Interviewer: The target is a rhodanese-like domain-containing protein: MTDAVNHDAELDASGLNCPLPLLKAKMELNRLASGAVLKVIATDAGSQRDFRTFARLAGHVLLHEEADNGVYRYWLRKA

The starting nanobody, numbered sequentially along its chain, is: EVQLVESGGGLVKPGGSLRLSCAASGFTVDDRFMAWFRQAPGKEREFVSAILILPHTQYADSVKGRFTISRDNAKNSLYLQMNSLRAEDTAVYYCAARRFTDSAEIRAEDMDYWGQGTLVTVSS

Designer: Every structure and outcome here comes from a computational prediction, with no binding measured.

Interviewer: The binder's His56, in CDR2, rests against target Pro19 and Asp50 and hydrogen-bonds to that aspartate. Before I put His56Arg on the order sheet, does it hurt binding?

Designer: Yes, predicted binding suffers badly, and the variant cannot be placed reliably on the target. Arginine is probably too long to reproduce the compact ring's fit and hydrogen bond. His56 stays.

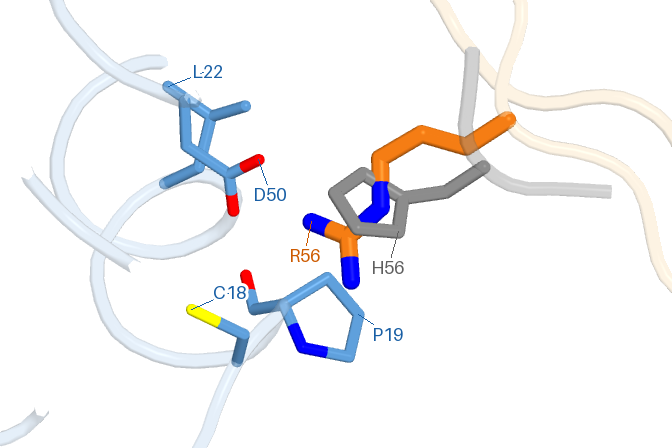
His56Arg is laid onto the earlier pose, with the old side chain gray, the new one orange, and target Cys18, Pro19, Leu22 and Asp50 blue. In every panel, a dashed line is a polar contact in that particular model; the text follows the consensus of the predictions, so the two can differ.

Interviewer: In the same loop, Leu52 only grazes target Pro19. Would Leu52Ile make a stronger or weaker binder?

Designer: Stronger, as modelled. Ile52 settles against Leu23 on a target helix, so branching nearer the backbone may aim its hydrophobic bulk better. This becomes the best design so far.

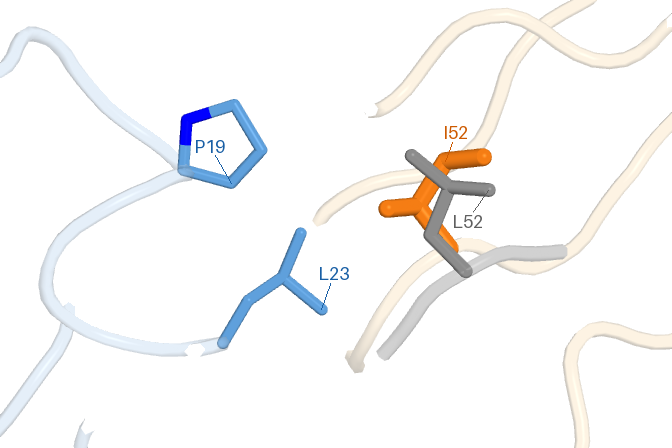
Leu52Ile is shown with target Pro19 and Leu23.

Interviewer: The binder's Asp31, in CDR1, starts out salt-bridged to target Lys26 but now just brushes Lys26 and Asn30. Is Asp31Ser likely to be harmful?

Designer: Yes, it is predicted to weaken binding. Serine keeps no lasting contact with the target. The acid may attract the lysine even without a close bridge, and it is retained.

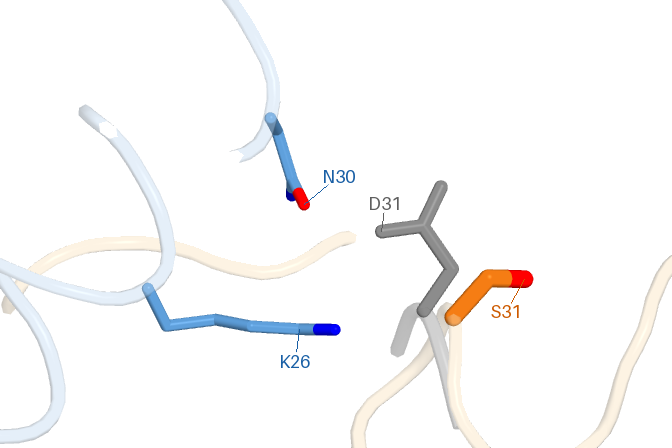
Asp31Ser is shown with target Lys26 and Asn30.

Interviewer: Its neighbour Asp30 has only marginal contact with target Lys26. What is the effect of Asp30Glu?

Designer: Neutral, by prediction. Glutamate meets the lysine just as lightly, and keeping the charge at this peripheral spot probably leaves little to change. Asp30 remains.

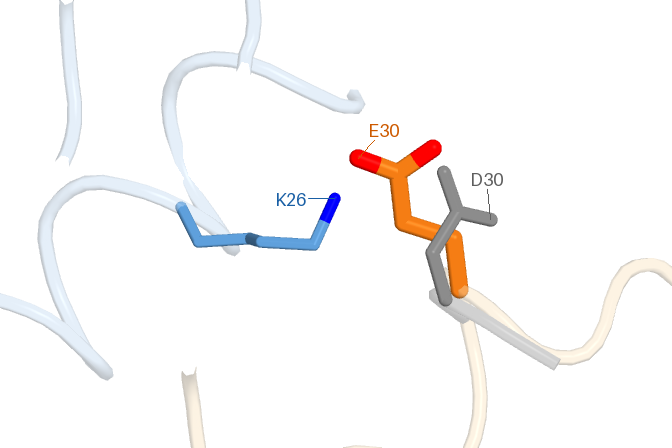
Asp30Glu is shown with target Lys26.

Interviewer: Back in CDR2, Leu54 leans on target Leu57. Would you expect Leu54Lys to help the binder engage?

Designer: No, it should hinder engagement. Lysine still lies against Leu57, but it brings a charge beside a hydrophobic side chain, which likely costs some hydration. Leu54 is kept.

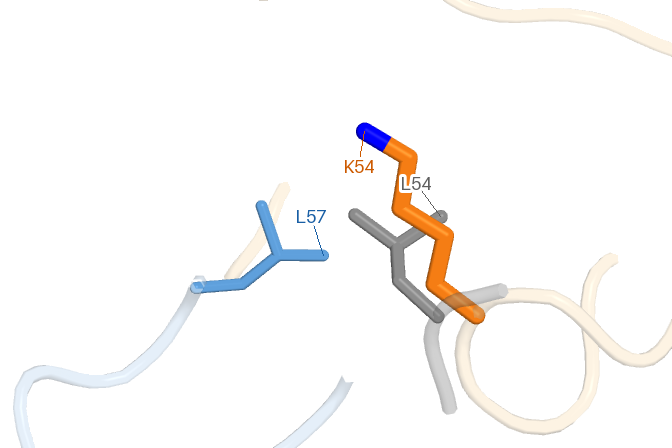
Leu54Lys is shown with target Leu57.

Interviewer: The binder's Ile52 sits against target Leu23. Is Ile52Phe worth pursuing?

Designer: No, it is predicted to bind far worse, and no dependable arrangement of the complex emerges. A rigid aromatic ring may be too large for a space that suits isoleucine, which stays.

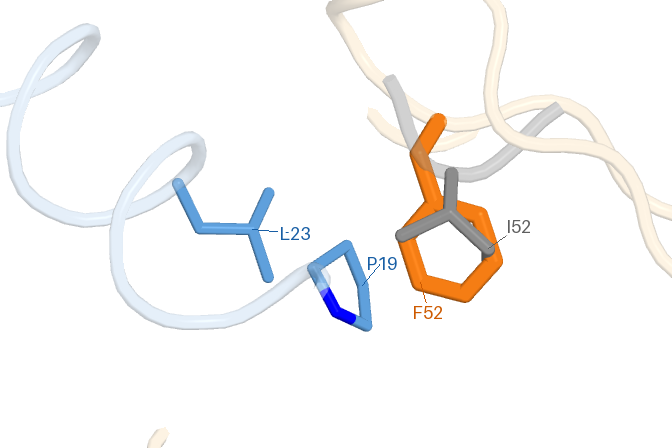
Ile52Phe is laid onto the earlier pose beside target Pro19 and Leu23.

Interviewer: The binder's Ile53 nestles among target Leu22, Leu23, Lys26 and Phe54. Its Leu54 meets target Leu57, and its Thr101, in CDR3, skims target Leu23 and Met27. Before I order Ile53Trp + Leu54Met + Thr101Leu, does the combination hurt binding?

Designer: Yes, computed binding suffers greatly, and the binder's placement becomes uncertain. Tryptophan could overcrowd the hydrophobic patch, but with three simultaneous substitutions I cannot assign the blame. None is carried forward.

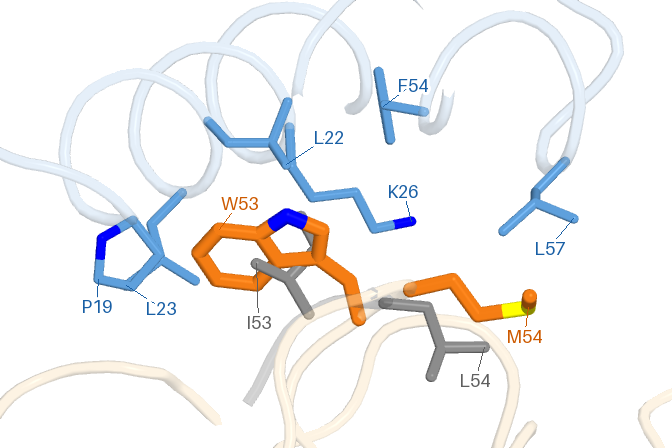
Ile53Trp + Leu54Met is laid onto the earlier pose beside target Pro19, Leu22, Leu23, Lys26, Phe54 and Leu57.

Interviewer: Pro55 in CDR2 lies against target Thr53. With Pro55Arg, would you call the binder stronger or weaker?

Designer: Stronger, in the prediction, although Arg55 comes near target Arg49, another positive charge. The loop's contacts shift: binder Ile53 gains target Pro19 while losing Lys26 and Phe54, and binder Leu54 trades target Leu57 for Leu22 and Asp50. Removing proline's backbone constraint may let the loop seat better. This is now the best design so far.

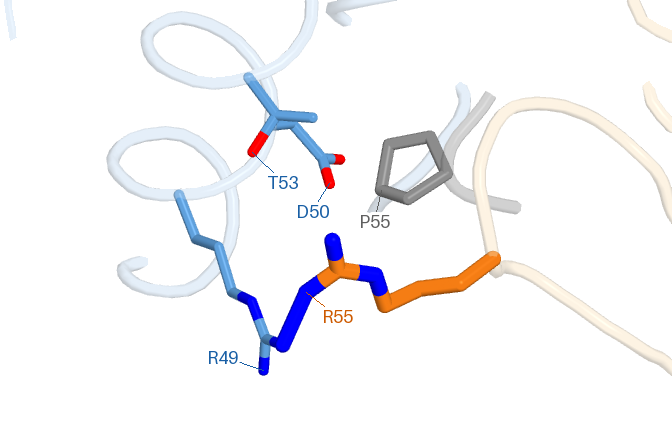
Pro55Arg is shown with target Arg49, Asp50 and Thr53.

Interviewer: With the binder's Arg55 close to target Arg49, is Arg55Glu likely to be harmful?

Designer: No, it is expected to be beneficial. Glu55 has no persistent partner on the target, so the gain plausibly comes from relieving repulsion between the arginines. It joins the best design so far.

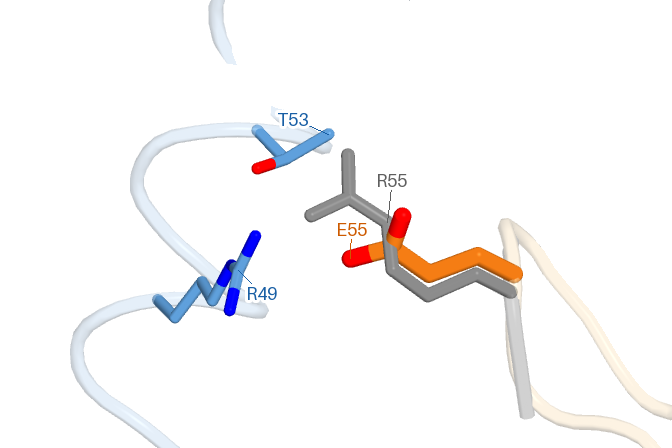
Arg55Glu is shown with target Arg49 and Thr53.

Interviewer: At this point, neither Phe33 in CDR1 nor Glu55 in CDR2 touches the target consistently, while Asp102 in CDR3 lies against target Lys24 and forms a salt bridge with it. What is the effect of Phe33Ile + Glu55Arg + Asp102Glu?

Designer: Positive, as predicted, and all three enter the best design so far. Glu102 keeps those Lys24 contacts, touches target Met27 and adds a salt bridge to target Arg31. Arg55 bridges to target Asp50, though it also presses against the like-charged Arg49. Ile33 makes no regular contact, and the binder's Ile52 and Phe100 regain contact with target Leu23. Glutamate's longer reach is an appealing explanation, but no design isolates it.

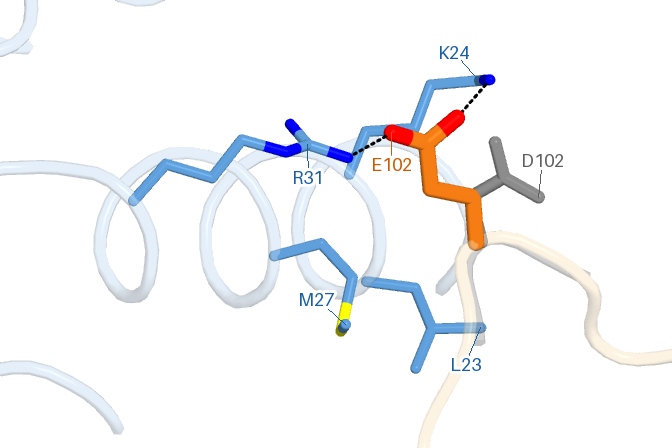
Asp102Glu is shown with target Leu23, Lys24, Met27 and Arg31.

Interviewer: Ala104 in CDR3 scarcely reaches target Leu20 and Leu23. Would you expect Ala104Trp to help engagement?

Designer: No, I expect it to hinder engagement severely. Tryptophan lies against target Pro19 and Leu20, and binder Asp31 recovers its salt bridge with target Lys26, but binder Glu102 loses its bridge to target Arg31. The large ring may wedge the binder out of position. Ala104 stays.

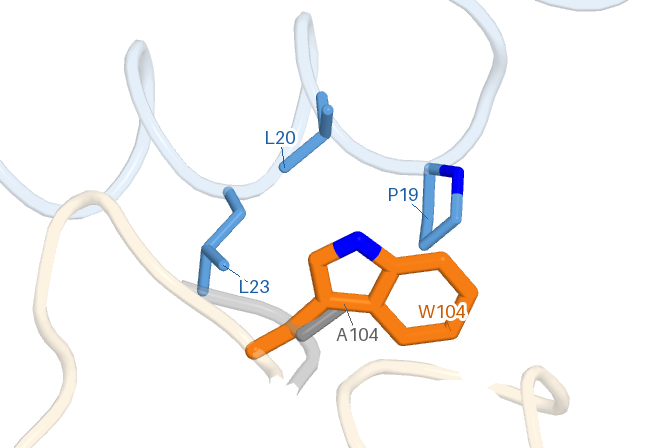
Ala104Trp is shown with target Pro19, Leu20 and Leu23.

Interviewer: The binder's Thr101 lightly touches target Leu23 and Met27. Is Thr101Ser worth pursuing?

Designer: Not for binding, which is predicted to be about the same. Serine keeps both faint contacts, although binder Phe100 comes away from target Leu23. A small side chain with a hydroxyl seems sufficient here. Threonine is retained.

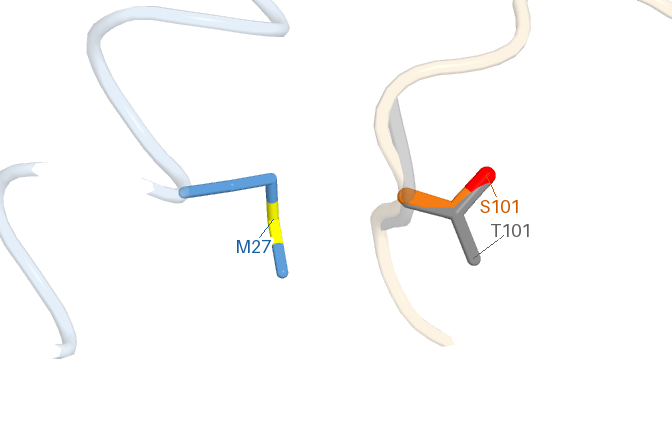
Thr101Ser is shown with target Met27.

Interviewer: Thr101Met replaces that same threonine beside target Leu23 and Met27. Before it goes on the order sheet, does it hurt binding?

Designer: Yes, modelled binding falls sharply, so it is set aside. Methionine still only skims those residues, while binder His56 loses contact with target Cys18. A longer side chain may disturb how the loops sit, though the local contacts do not explain so large a drop.

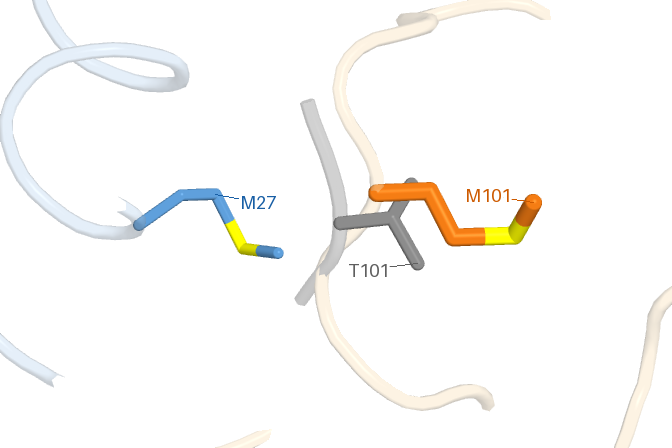
Thr101Met is shown with target Met27.

Interviewer: The binder's Arg55 lies against target Arg49 and pairs with target Asp50. Would Arg55Lys give a stronger or weaker binder?

Designer: Neither; predicted binding is comparable. Lysine holds no steady partner, so losing the Asp50 attraction may be offset by escaping the Arg49 repulsion. Arg55 remains.

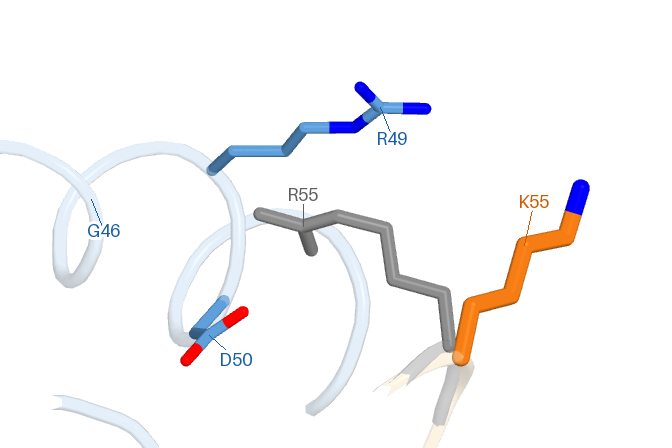
Arg55Lys is shown with target Gly46, Arg49 and Asp50.

Interviewer: Phe100 in CDR3 rests on target Leu23 and Lys26. Is Phe100Trp likely to be harmful?

Designer: Yes, very harmful by prediction. Tryptophan keeps both contacts and adds target Met27, but binder His56 loses target Cys18, and binder Glu102 loses its bridge to target Arg31. Accommodating the larger ring probably displaces other parts of the interface. Phe100 is kept.

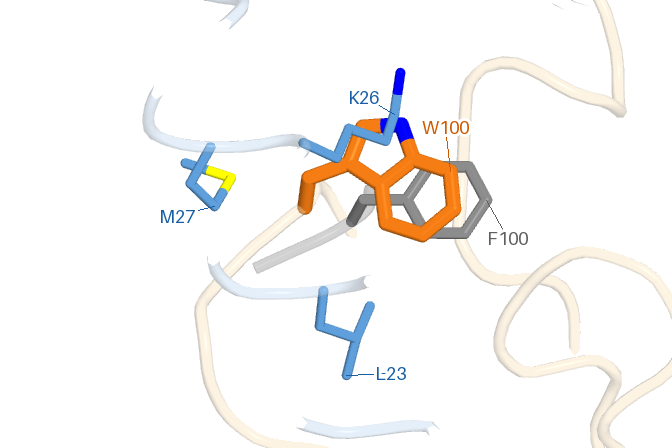
Phe100Trp is shown with target Leu23, Lys26 and Met27.

Interviewer: The binder's Ile52 now fits against both Pro19 and Leu23 of the target. What is the effect of Ile52Ser?

Designer: Negative, and strongly so in the prediction, which gives no trustworthy binding position. Small, polar serine presumably cannot cover this hydrophobic surface. Given the leucine and phenylalanine results, both shape and size appear to matter. Ile52 stays.

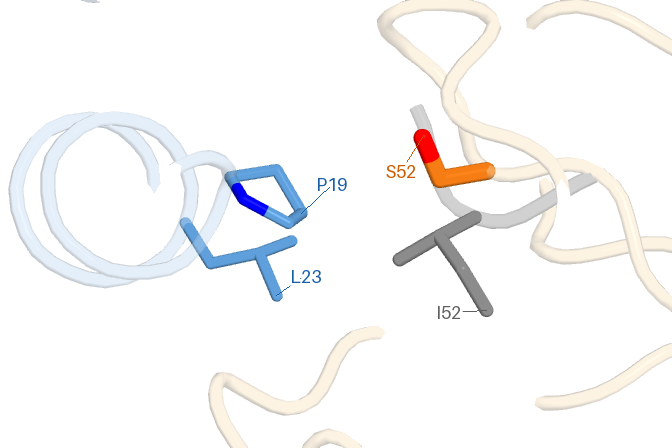
Ile52Ser is laid onto the earlier pose beside target Pro19 and Leu23.

Interviewer: Returning to the binder's Phe100, against target Leu23 and Lys26, would you expect Phe100Met to help engagement?

Designer: No, it should hinder engagement. Methionine holds on to Lys26 but loses Leu23, suggesting that a flexible chain covers this helix less well than a flat ring. It is not adopted.

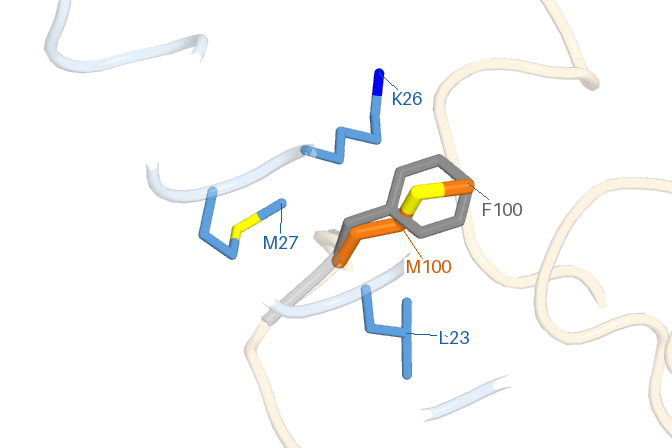
Phe100Met is shown with target Leu23, Lys26 and Met27.

Interviewer: The binder's Thr101 still has its glancing contacts with target Leu23 and Met27. Is Thr101Gln worth pursuing?

Designer: No, it is computed to bind far worse. Glutamine makes the same slight contacts, so they offer no explanation. Since serine is tolerated while methionine and glutamine are not, I suspect the loop needs a short side chain here. Thr101 stays.

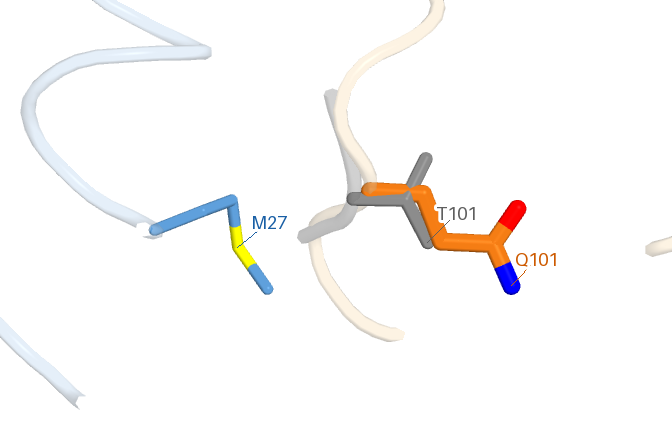
Thr101Gln is shown with target Met27.

Interviewer: Phe100Tyr adds a hydroxyl to the binder's ring over target Leu23 and Lys26. Before I order it, does it hurt binding?

Designer: No, it is predicted to be essentially neutral. Tyrosine preserves both contacts, probably because the ring does the work and the hydroxyl adds little. Phe100 remains.

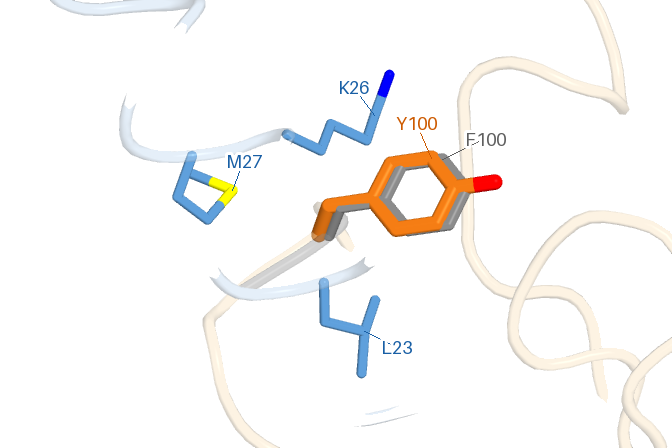
Phe100Tyr is shown with target Leu23, Lys26 and Met27.

Interviewer: Which design is best overall?

Designer: The one carrying Phe33Ile + Leu52Ile + Pro55Arg + Asp102Glu. Its predicted binding is far better than the starting design's, and its interface is modelled with confidence. Its sequence is: EVQLVESGGGLVKPGGSLRLSCAASGFTVDDRIMAWFRQAPGKEREFVSAIIILRHTQYADSVKGRFTISRDNAKNSLYLQMNSLRAEDTAVYYCAARRFTESAEIRAEDMDYWGQGTLVTVSS

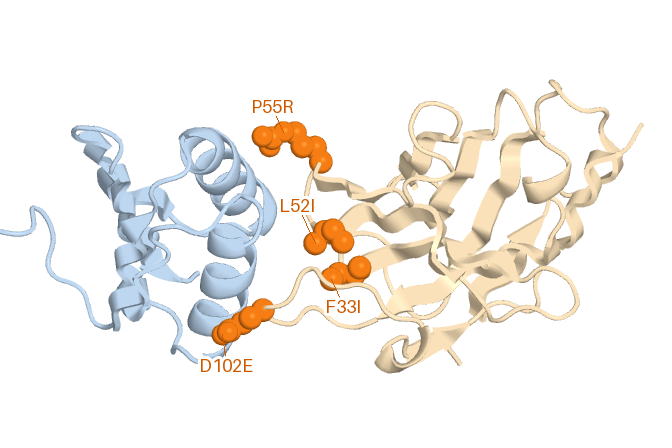
The final complex shows the target in pale blue and the binder in pale orange, with side chains that differ from the start as orange spheres.

Interviewer: What does this target want from a binder?

Designer: The predictions favor closely fitted hydrophobic side chains over target Pro19, Leu22 and Leu23, flanked by polar contacts. In CDR2, that means isoleucine at 52, aliphatic Ile53 and Leu54, and His56 hydrogen-bonded to target Asp50. Position 55 accepts either charge and seems better without proline. In CDR3, they favor phenylalanine or tyrosine at 100, threonine or serine at 101, and a small residue such as alanine at 104. Glu102 reaches target Lys24 and Arg31, though its benefit appears only in combination, and CDR1 is better with Asp31 kept near target Lys26.

They disfavor phenylalanine or serine at binder position 52, lysine at 54, arginine at 56, methionine at 100, long side chains at 101, and tryptophan at 100 or 104. On this surface, a bigger side chain can gain contacts of its own and still weaken predicted binding overall.